# Side-chain substitutions in a nanobody designed against a bacterial nucleotidyl transferase domain

The nanobody covered a surface where a largely nonpolar helix face met β-strands bearing aromatic residues, with a cluster of acidic side chains at one edge. This surface belonged to a bacterial polymerase nucleotidyl transferase domain-containing protein. All structures and outcomes below were computational predictions, and none was measured in a laboratory.

Target: MAQIDPSVIKKASTALRVVSRLASVDGAYLFGSQVEGMSDPWSDIDLAVFVEDFEKWNLRDWVRASVEVQKEAGDDVEVHFFPATALRERDPAGFAAWILTHGVDMRVVANCALSS

Starting nanobody: QVQLVESGGGVVQTGDSLMLSCTVSGHTFRIKLMGWFRQTPRKQREFVAAISGISDMPIYGNSVKGRFTVSRDNAKNMVYLRMNSLKPEDTAVYFCAVGSRFNLIALLGGELDYWGQGTQVTVSS

Modelled complex:
């Protein structure tokens, strides 16, 4: 099983908790350099978050979520929002499907219960 | 190490459509965020639209949502802004910008790593 830096998991879990207070989250996956073992001290943490009704978000919703994540988890956590339908429909041409296949499920590594 | 060149600007009439293009060249493999901004002489630079290099999800400023569409072609390293239902208040110099970090707060503040020189769009009454 791939070993991800515990500090990365902690920061990603914090970001996920922040988003979960603001929206209903159906899934979250780590991907990018932290998962591939090619990170350095300056590497960003890439977290995909699948949100119910995300397509209904306006600019204020995006800004609020981003500000709250930056405040609590730091500006090195890059949260990439996807509509929750991408988790269920899995368009094979979309990058979301790649993340679901190659990413690391936050429930597995962080033992987090996703709340809504 | 990244160069941006905008094209497609011009003079059009109220209600017209126009497509802007941005060619992104150089060391592009780490670009995660691609966006469009606009500037008038008397106002601060305004965020127009952006697209995630990761999710392809578009982000729109409130004044253009429903009228403008941002898209990209990764094979050609191109970013597009299709502008429909143009109004005189859309008159501005439009800039393409890209960033290697996906940070929405930085995006809205115009804190992106690379900028084009801009293309003029003028919408007549």
């Amino acid at each position: 099983m791939a070993q991800i830096d515990p500090s990365v998991i902690k920061k990603a879990s914090t970001a996920l908790r922040v988003v979960s207070r603001l929206a209903s989250v159906d899934g979250a996956y780590l991907f990018g350099s932290q998962v591939e073992g090619m990170s350095d001290p300056w590497s960003d943490i890439d977290l995909a978050v699948f949100v119910e009704d995300f397509e209904k978000w306006n600019l204020r919703d995006w800004v609020r979520a981003s500000v709250e994540v930056q405040k609590e988890a730091g500006d090195d956590v890059e949260v990439h929002f996807f509509p929750a339908t991408a988790l269920r429909e899995r368009d094979p041409a979309g990058f979301a499907a790649w993340i679901l296949t190659h990413g690391v499920d936050m429930r597995v590594v962080a033992n987090c219960a996703l709340s809504s | 190490q990244v160069q941006l060149v905008e094209s497609g600007g011009g003079v059009v009439q109220t209600g017209d459509s126009l497509m802007l293009s941005c060619t992104v060249s150089g060391h592009t493999f780490r670009i995660k965020l691609m966006g469009w901004f606009r500037q008038t002489p008397r106002k601060q630079r305004e965020f127009v639209a952006a697209i995630s290099g990761i999710s392809d999800m578009p982000i729109y400023g409130n004044s253009v949502k429903g009228r403008f569409t941002v898209s990209r072609d990764n094979a050609k390293n191109m970013v597009y802004l299709r502008m429909n239902s143009l109004k005189p208040e859309d008159t501005a110099v439009y800039f393409c910008a890209v960033g290697s970090r996906f940070n929405l707060i930085a995006l809205l503040g115009g804190e992106l790593d690379y900028w084009g020189q801009g293309t003029q769009v003028t919408v007549s009454s």

Residues were numbered sequentially along each chain, without an antibody numbering scheme. Every substitution was in the binder, and each candidate was built from and compared with the working design, the best obtained up to that point.

## 1. Phe102 to Asn and Leu104 to Val

The variant with Phe102 to Asn and Leu104 to Val, both in CDR3, was predicted to bind about as well as the starting design, which was kept. Phe102 had lain along target Glu78, Val79 and His80, its backbone hydrogen-bonded to Glu78. Asn touched only His80 but hydrogen-bonded to it, perhaps in compensation. Val104 kept target Trp62 and exchanged Ser66 for Val63.

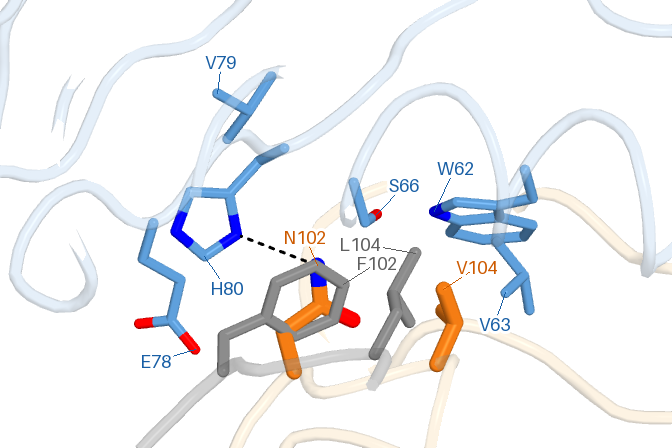
Phe102 to Asn and Leu104 to Val near target Trp62 and His80, with old side chains gray, new ones orange and target residues blue. The close-ups each come from a single predicted structure, whose polar contacts are dashed; the text goes by what most predictions agree on, which may be fewer bonds.

## 2. Ile54 to Asn and Ile59 to Val

Carrying Ile54 to Asn and Ile59 to Val in CDR2, the binder formed a far weaker predicted interaction, with no reliable binding geometry. Ile54 had nestled among target Phe31, His80 and Phe95, and Ile59 against Trp62. An amide may suit that aromatic cluster poorly, but the two substitutions were not separated.

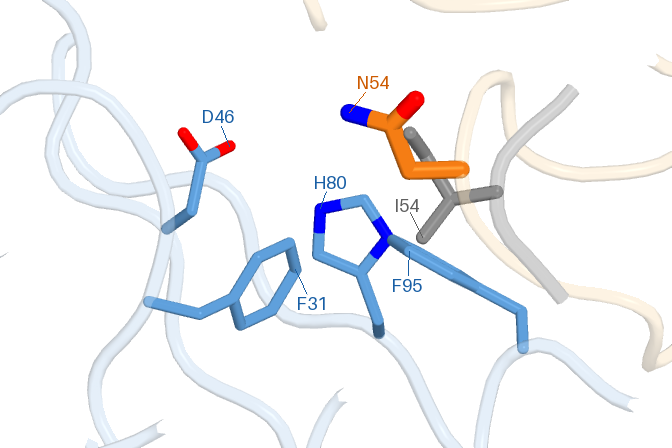
Ile54 to Asn beside target Phe31, His80 and Phe95.

## 3. Lys32 to Gly

Modeling suggested that, upon Lys32 to Gly in CDR1, the binder lost affinity. Lys32 had formed salt bridges with target Asp46 and Glu78, and the variant could not be placed with confidence. Removing the charge that complemented these carboxylates was the likely cause.

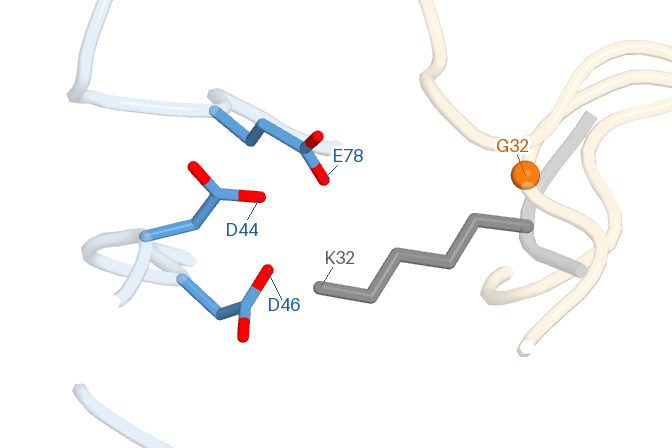
Lys32 to Gly beside target Asp44, Asp46 and Glu78.

## 4. Leu104 to Ile and Ala106 to Leu

The variant with Leu104 to Ile and Ala106 to Leu was predicted to perform better against the target and became the working design. Ile104 kept target Trp62 and met Val63 in place of Ser66, a more nonpolar partner. Position 106 made no consistent target contact either way. Elsewhere, binder Phe102 reached Trp62, while Arg101 lost its salt bridge to target Asp44. Neither substitution could be credited alone.

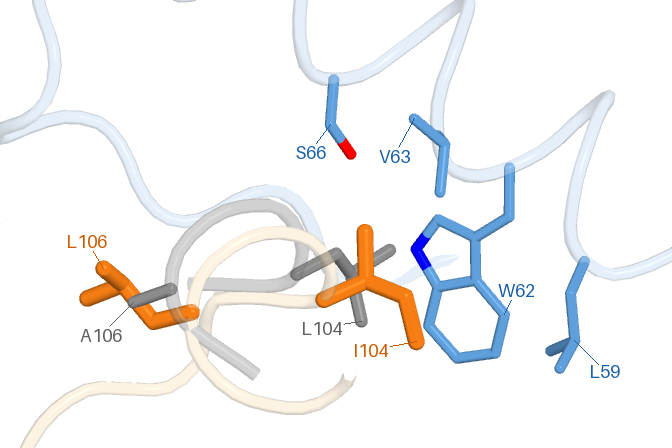
Leu104 to Ile and Ala106 to Leu near target Trp62, Val63 and Ser66.

## 5. Ser55 to Ile and Phe102 to Val

Once Ser55 to Ile and Phe102 to Val were made, the modeled interaction was severely undermined, and no dependable complex emerged. Ser55, in CDR2, had touched target Phe82 and Phe95, while Phe102 had spanned Trp62 and Glu78 to His80. Crowding at the first site, shorter reach at the second, or both could have been responsible.

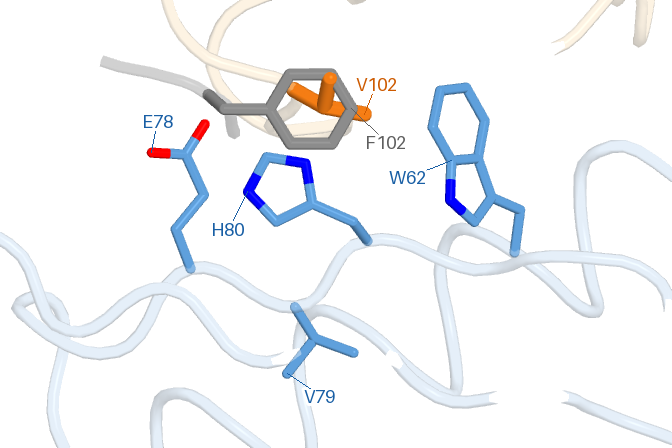
Phe102 to Val beside target Trp62, Glu78, Val79 and His80.

## 6. Phe102 to His

The binder was altered by Phe102 to His, and its predicted grip loosened greatly. His retained only target His80, losing Trp62, Val79 and Glu78, including the backbone hydrogen bond. The smaller, more polar ring apparently could not bridge the target's helix and strand.

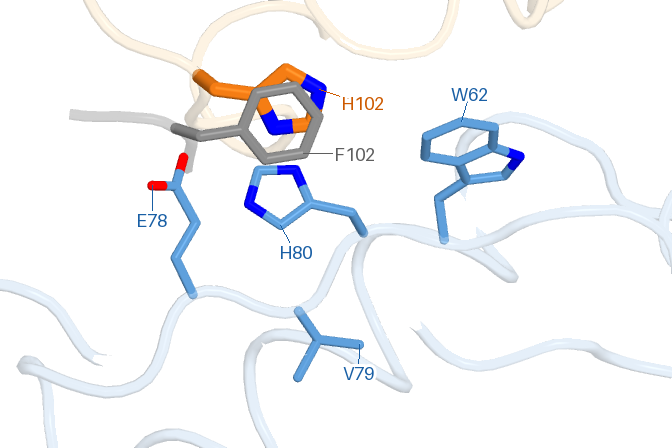
Phe102 to His beside target Trp62, Glu78, Val79 and His80.

## 7. Phe102 to Ser

Computed binding of the Phe102 to Ser variant was far weaker than that of the working design. Ser kept the backbone hydrogen bond to target Glu78 and added another to that residue, but surrendered Trp62, Val79 and His80. Here the polar bond seemingly could not replace the ring's packing. The contacts did not fully explain why Asn had been tolerated in candidate 1, which had different neighboring residues.

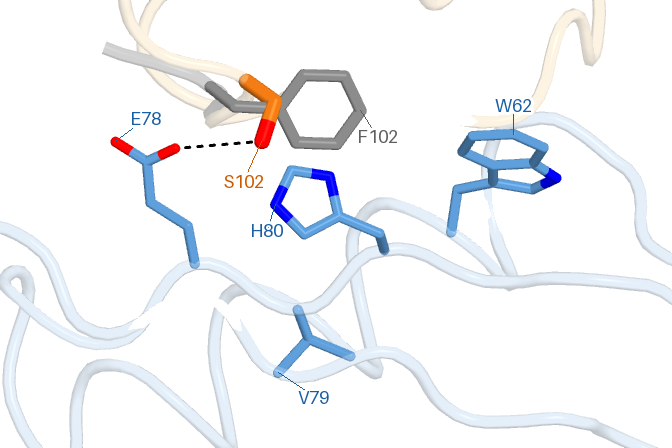
Phe102 to Ser beside target Trp62, Glu78, Val79 and His80.

## 8. Ile104 to Thr

With Ile104 to Thr, the binder formed a weaker predicted interaction. Thr kept target Trp62 and hydrogen-bonded to Ser66 but lost Val63. New hydrogen bonds appeared at target Asn58 and Leu59, while binder Lys32, Arg101 and Phe102 lost bonds to the acidic cluster. Reduced nonpolar contact with the helix may have shifted the binder.

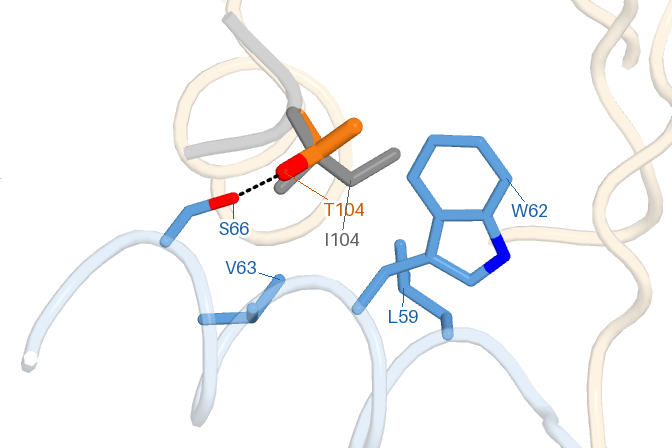
Ile104 to Thr beside target Trp62, Val63 and Ser66.

## 9. Ser55 to Asp and Ile104 to Val

Modeling suggested that Ser55 to Asp together with Ile104 to Val cost much of the affinity, leaving the binder's position uncertain. Asp introduced a charge where Ser had touched target Phe82 and Phe95, and Val shortened the side chain facing Trp62 and Val63. Because candidate 1 had tolerated Val104, Asp was the likelier cause, though it was not tested alone.

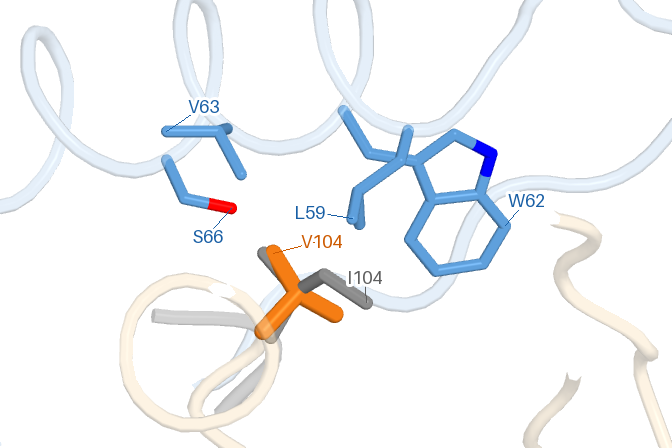
Ile104 to Val beside target Trp62, Val63 and Ser66.

## 10. Asp56 to Gly and Ile105 to Leu

The variant with Asp56 to Gly in CDR2 and Ile105 to Leu in CDR3 performed better in the predictions and was carried forward. Position 56 had no stable target contact before or after, and Leu105 kept target Val67 while losing Ser66. Binder Ser55 gained a hydrogen bond to the backbone of target Phe81, and Ile54 regained His80, although some other contacts lapsed. Glycine's flexibility may have let CDR2 settle differently, but its contribution was not isolated.

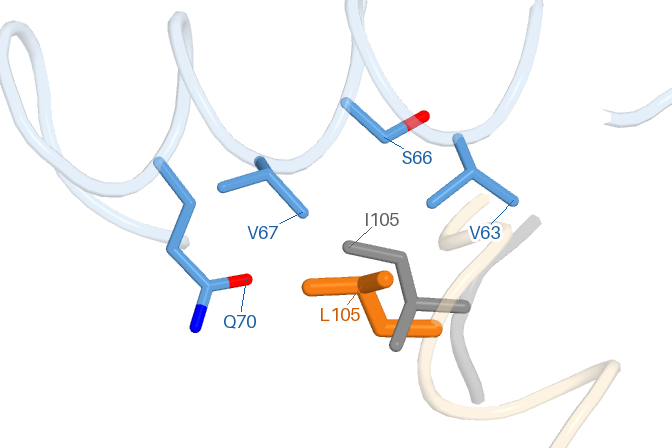
Ile105 to Leu beside target Ser66, Val67 and Gln70.

## 11. Ser55 to Val

Once Ser55 to Val was made, the predicted interaction was badly undermined, with no well-defined placement. Ser had hydrogen-bonded to the backbone of target Phe81 and rested against Phe82. Val has no hydroxyl to make that bond, and its branch may also have crowded the strand.

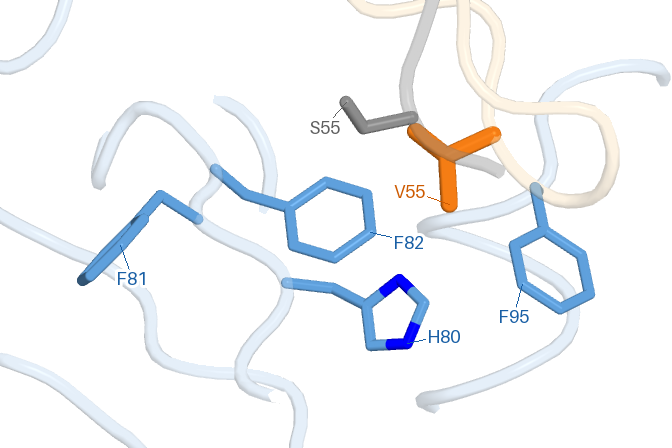
Ser55 to Val beside target Phe81, Phe82 and Phe95.

## 12. Arg101 to Trp

Arg101 to Trp, in CDR3, loosened the modeled grip sharply, and no convincing complex formed. Arg had only grazed target Asp75 and Glu78, so direct contacts explained little of the loss. Its positive charge may still have complemented the acidic edge, where a bulky neutral ring might fit poorly.

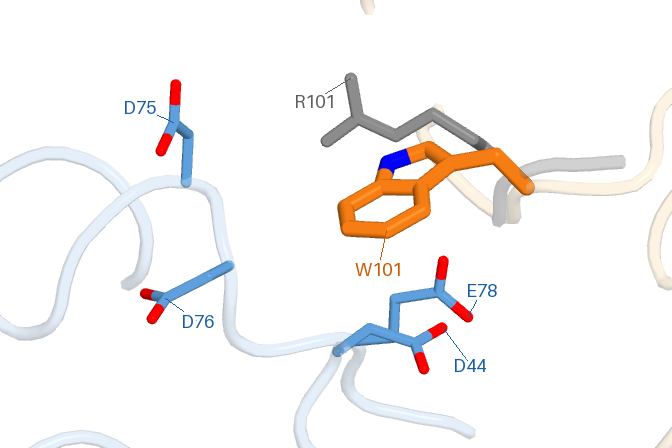
Arg101 to Trp beside target Asp44, Asp75, Asp76 and Glu78.

## 13. Met57 to Ala

Predicted binding of the Met57 to Ala variant was stronger, and it became the working design. In CDR2, Met had contacted target Phe54 and Pro83, whereas Ala kept Phe54 and met Trp62 instead. A lone methyl group may have fitted more closely against these rings than the long, flexible Met.

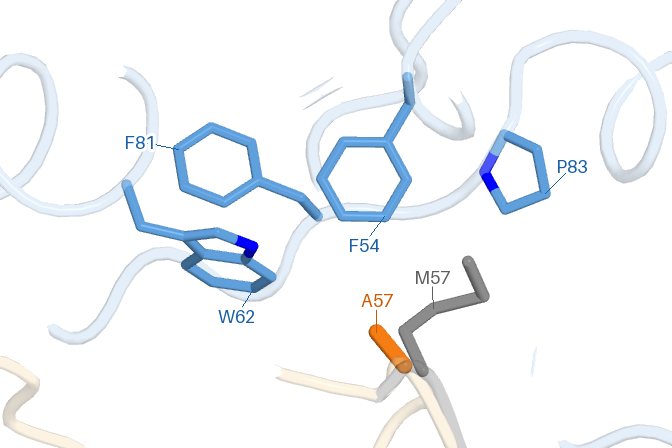
Met57 to Ala beside target Phe54, Trp62 and Pro83.

## 14. Ile104 to His

Carrying Ile104 to His, the binder was expected to interact far more weakly, and its orientation was unresolved. Ile had rested against target Trp62 and Ser66. As with Thr, the result suggested that this helix face preferred an aliphatic side chain to a polar one.

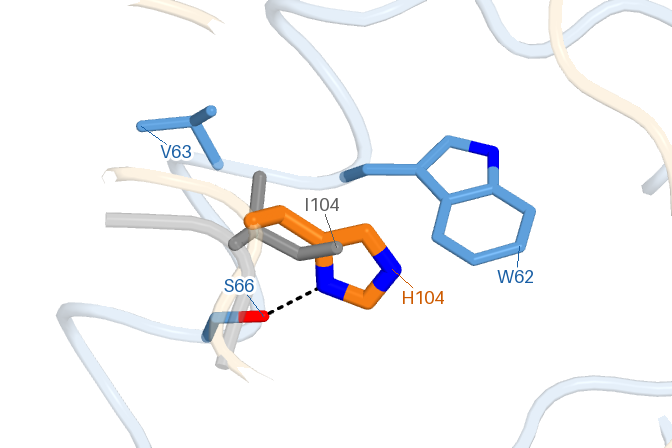
Ile104 to His beside target Trp62, Val63 and Ser66.

## 15. Leu108 to Asp

Modeling indicated a large loss of affinity upon Leu108 to Asp in CDR3, with no trustworthy arrangement of the chains. Leu108 had leaned against target Leu59 on the helix. Asp removed that hydrophobic pairing, and its carboxylate would probably be costly to bury there.

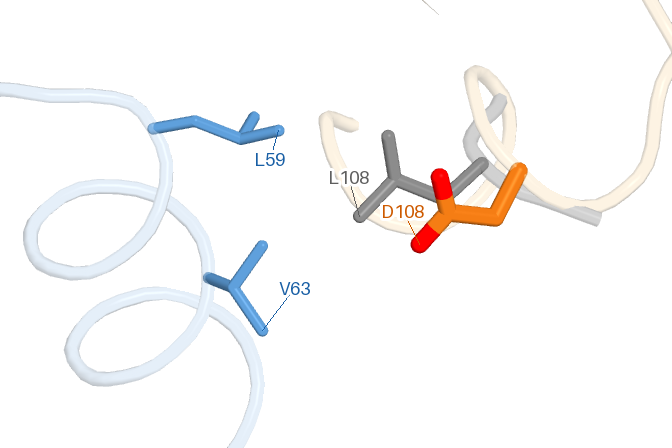
Leu108 to Asp beside target Leu59 and Val63.

## 16. Leu108 to Ala

The Leu108 to Ala variant was predicted to perform far worse than the working design and could not be positioned reliably. Ala is nonpolar but was presumably too short to reach target Leu59. Together with the Asp result, this implied that hydrophobic bulk was needed, beyond the mere absence of charge.

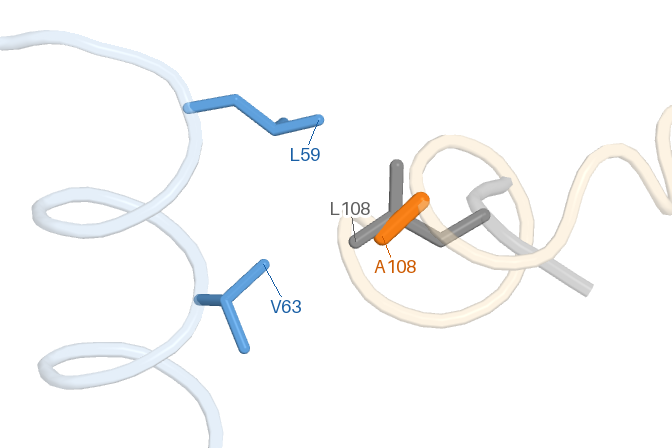
Leu108 to Ala beside target Leu59 and Val63.

## 17. Ile54 to Met and Ile104 to Val

With Ile54 to Met and Ile104 to Val in place, the computed interaction was greatly weakened. Met kept no lasting contact with target Phe31, His80 or Phe95, and neighboring Ser55 lost its hydrogen bond to Phe81. Val104 retained target Trp62 and Ser66 and added Val63. The contacts thus pointed toward position 54, although the pair was not separated.

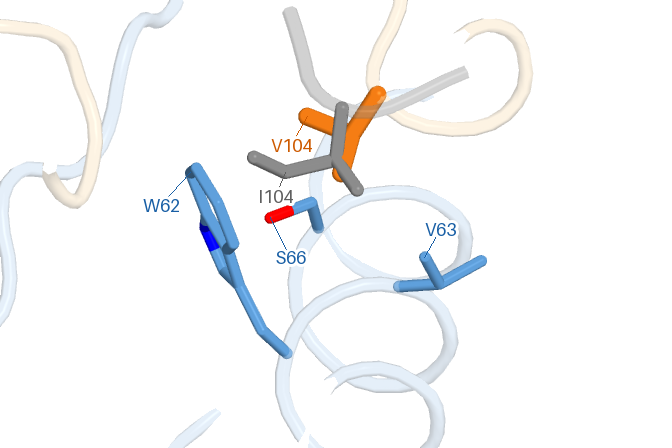
Ile104 to Val beside target Trp62, Val63 and Ser66.

## 18. Ser55 to Gly

The binder was altered by Ser55 to Gly, and its predicted grip became far looser, with no settled binding mode. Gly removed the side chain that had engaged target Phe81 and Phe82. Since Gly could not cause crowding, the loss of the hydroxyl, perhaps with excess loop flexibility, was the more plausible explanation.

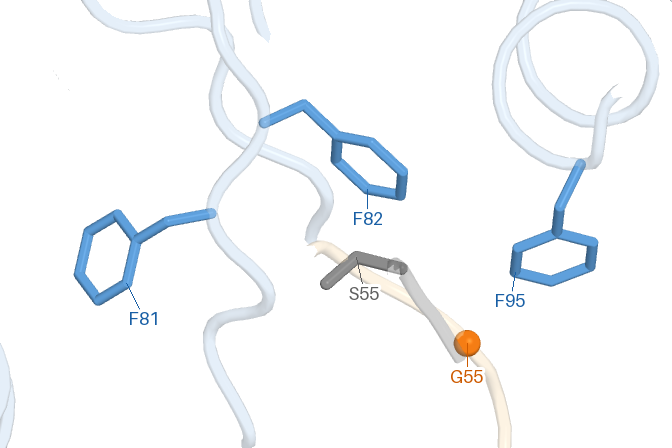
Ser55 to Gly beside target Phe81, Phe82 and Phe95.

## The resulting design and the target's preferences

Candidate 13 was the best design overall, with a confidently modeled interface and far better predicted binding than the starting nanobody. It combined Asp56 to Gly, Met57 to Ala, Leu104 to Ile, Ile105 to Leu and Ala106 to Leu.

Final nanobody: QVQLVESGGGVVQTGDSLMLSCTVSGHTFRIKLMGWFRQTPRKQREFVAAISGISGAPIYGNSVKGRFTVSRDNAKNMVYLRMNSLKPEDTAVYFCAVGSRFNILLLLGGELDYWGQGTQVTVSS

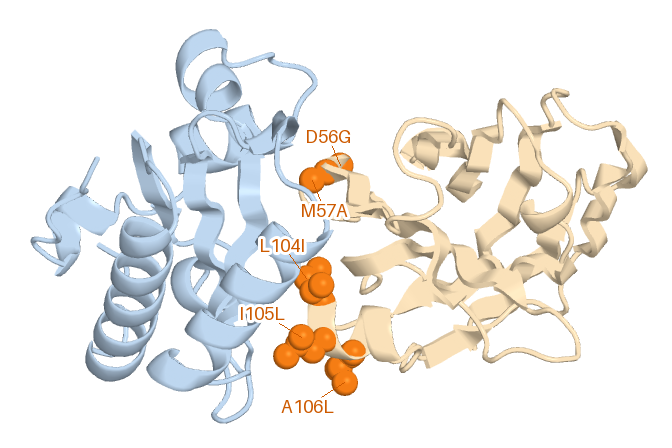
The whole final complex, with the target pale blue, the binder pale orange and side chains differing from the start shown as orange spheres.

Along the target helix, the predictions favored aliphatic binder side chains: Ile104 against Trp62, Leu105 against Val67 and Leu108 against Leu59. Binder Phe102 linked target Trp62 to the strand from Glu78 to His80. In CDR2, they favored Ile54 among target Phe31, His80 and Phe95, a small hydroxyl at 55 for the Phe81 backbone, and a small residue at 57 beside Phe54 and Trp62. At the acidic edge, they favored positive charge, with binder Lys32 pairing with Asp44, Asp46 and Glu78, and Arg101 with Asp75.

The predictions argued against polar residues at 104, a short or charged residue at 108, His or Ser at 102, any tested replacement of Ser55, and removal of the basic side chains at 32 and 101. Evidence for positions 54, 56, 59, 105 and 106 came only from paired substitutions and was less certain.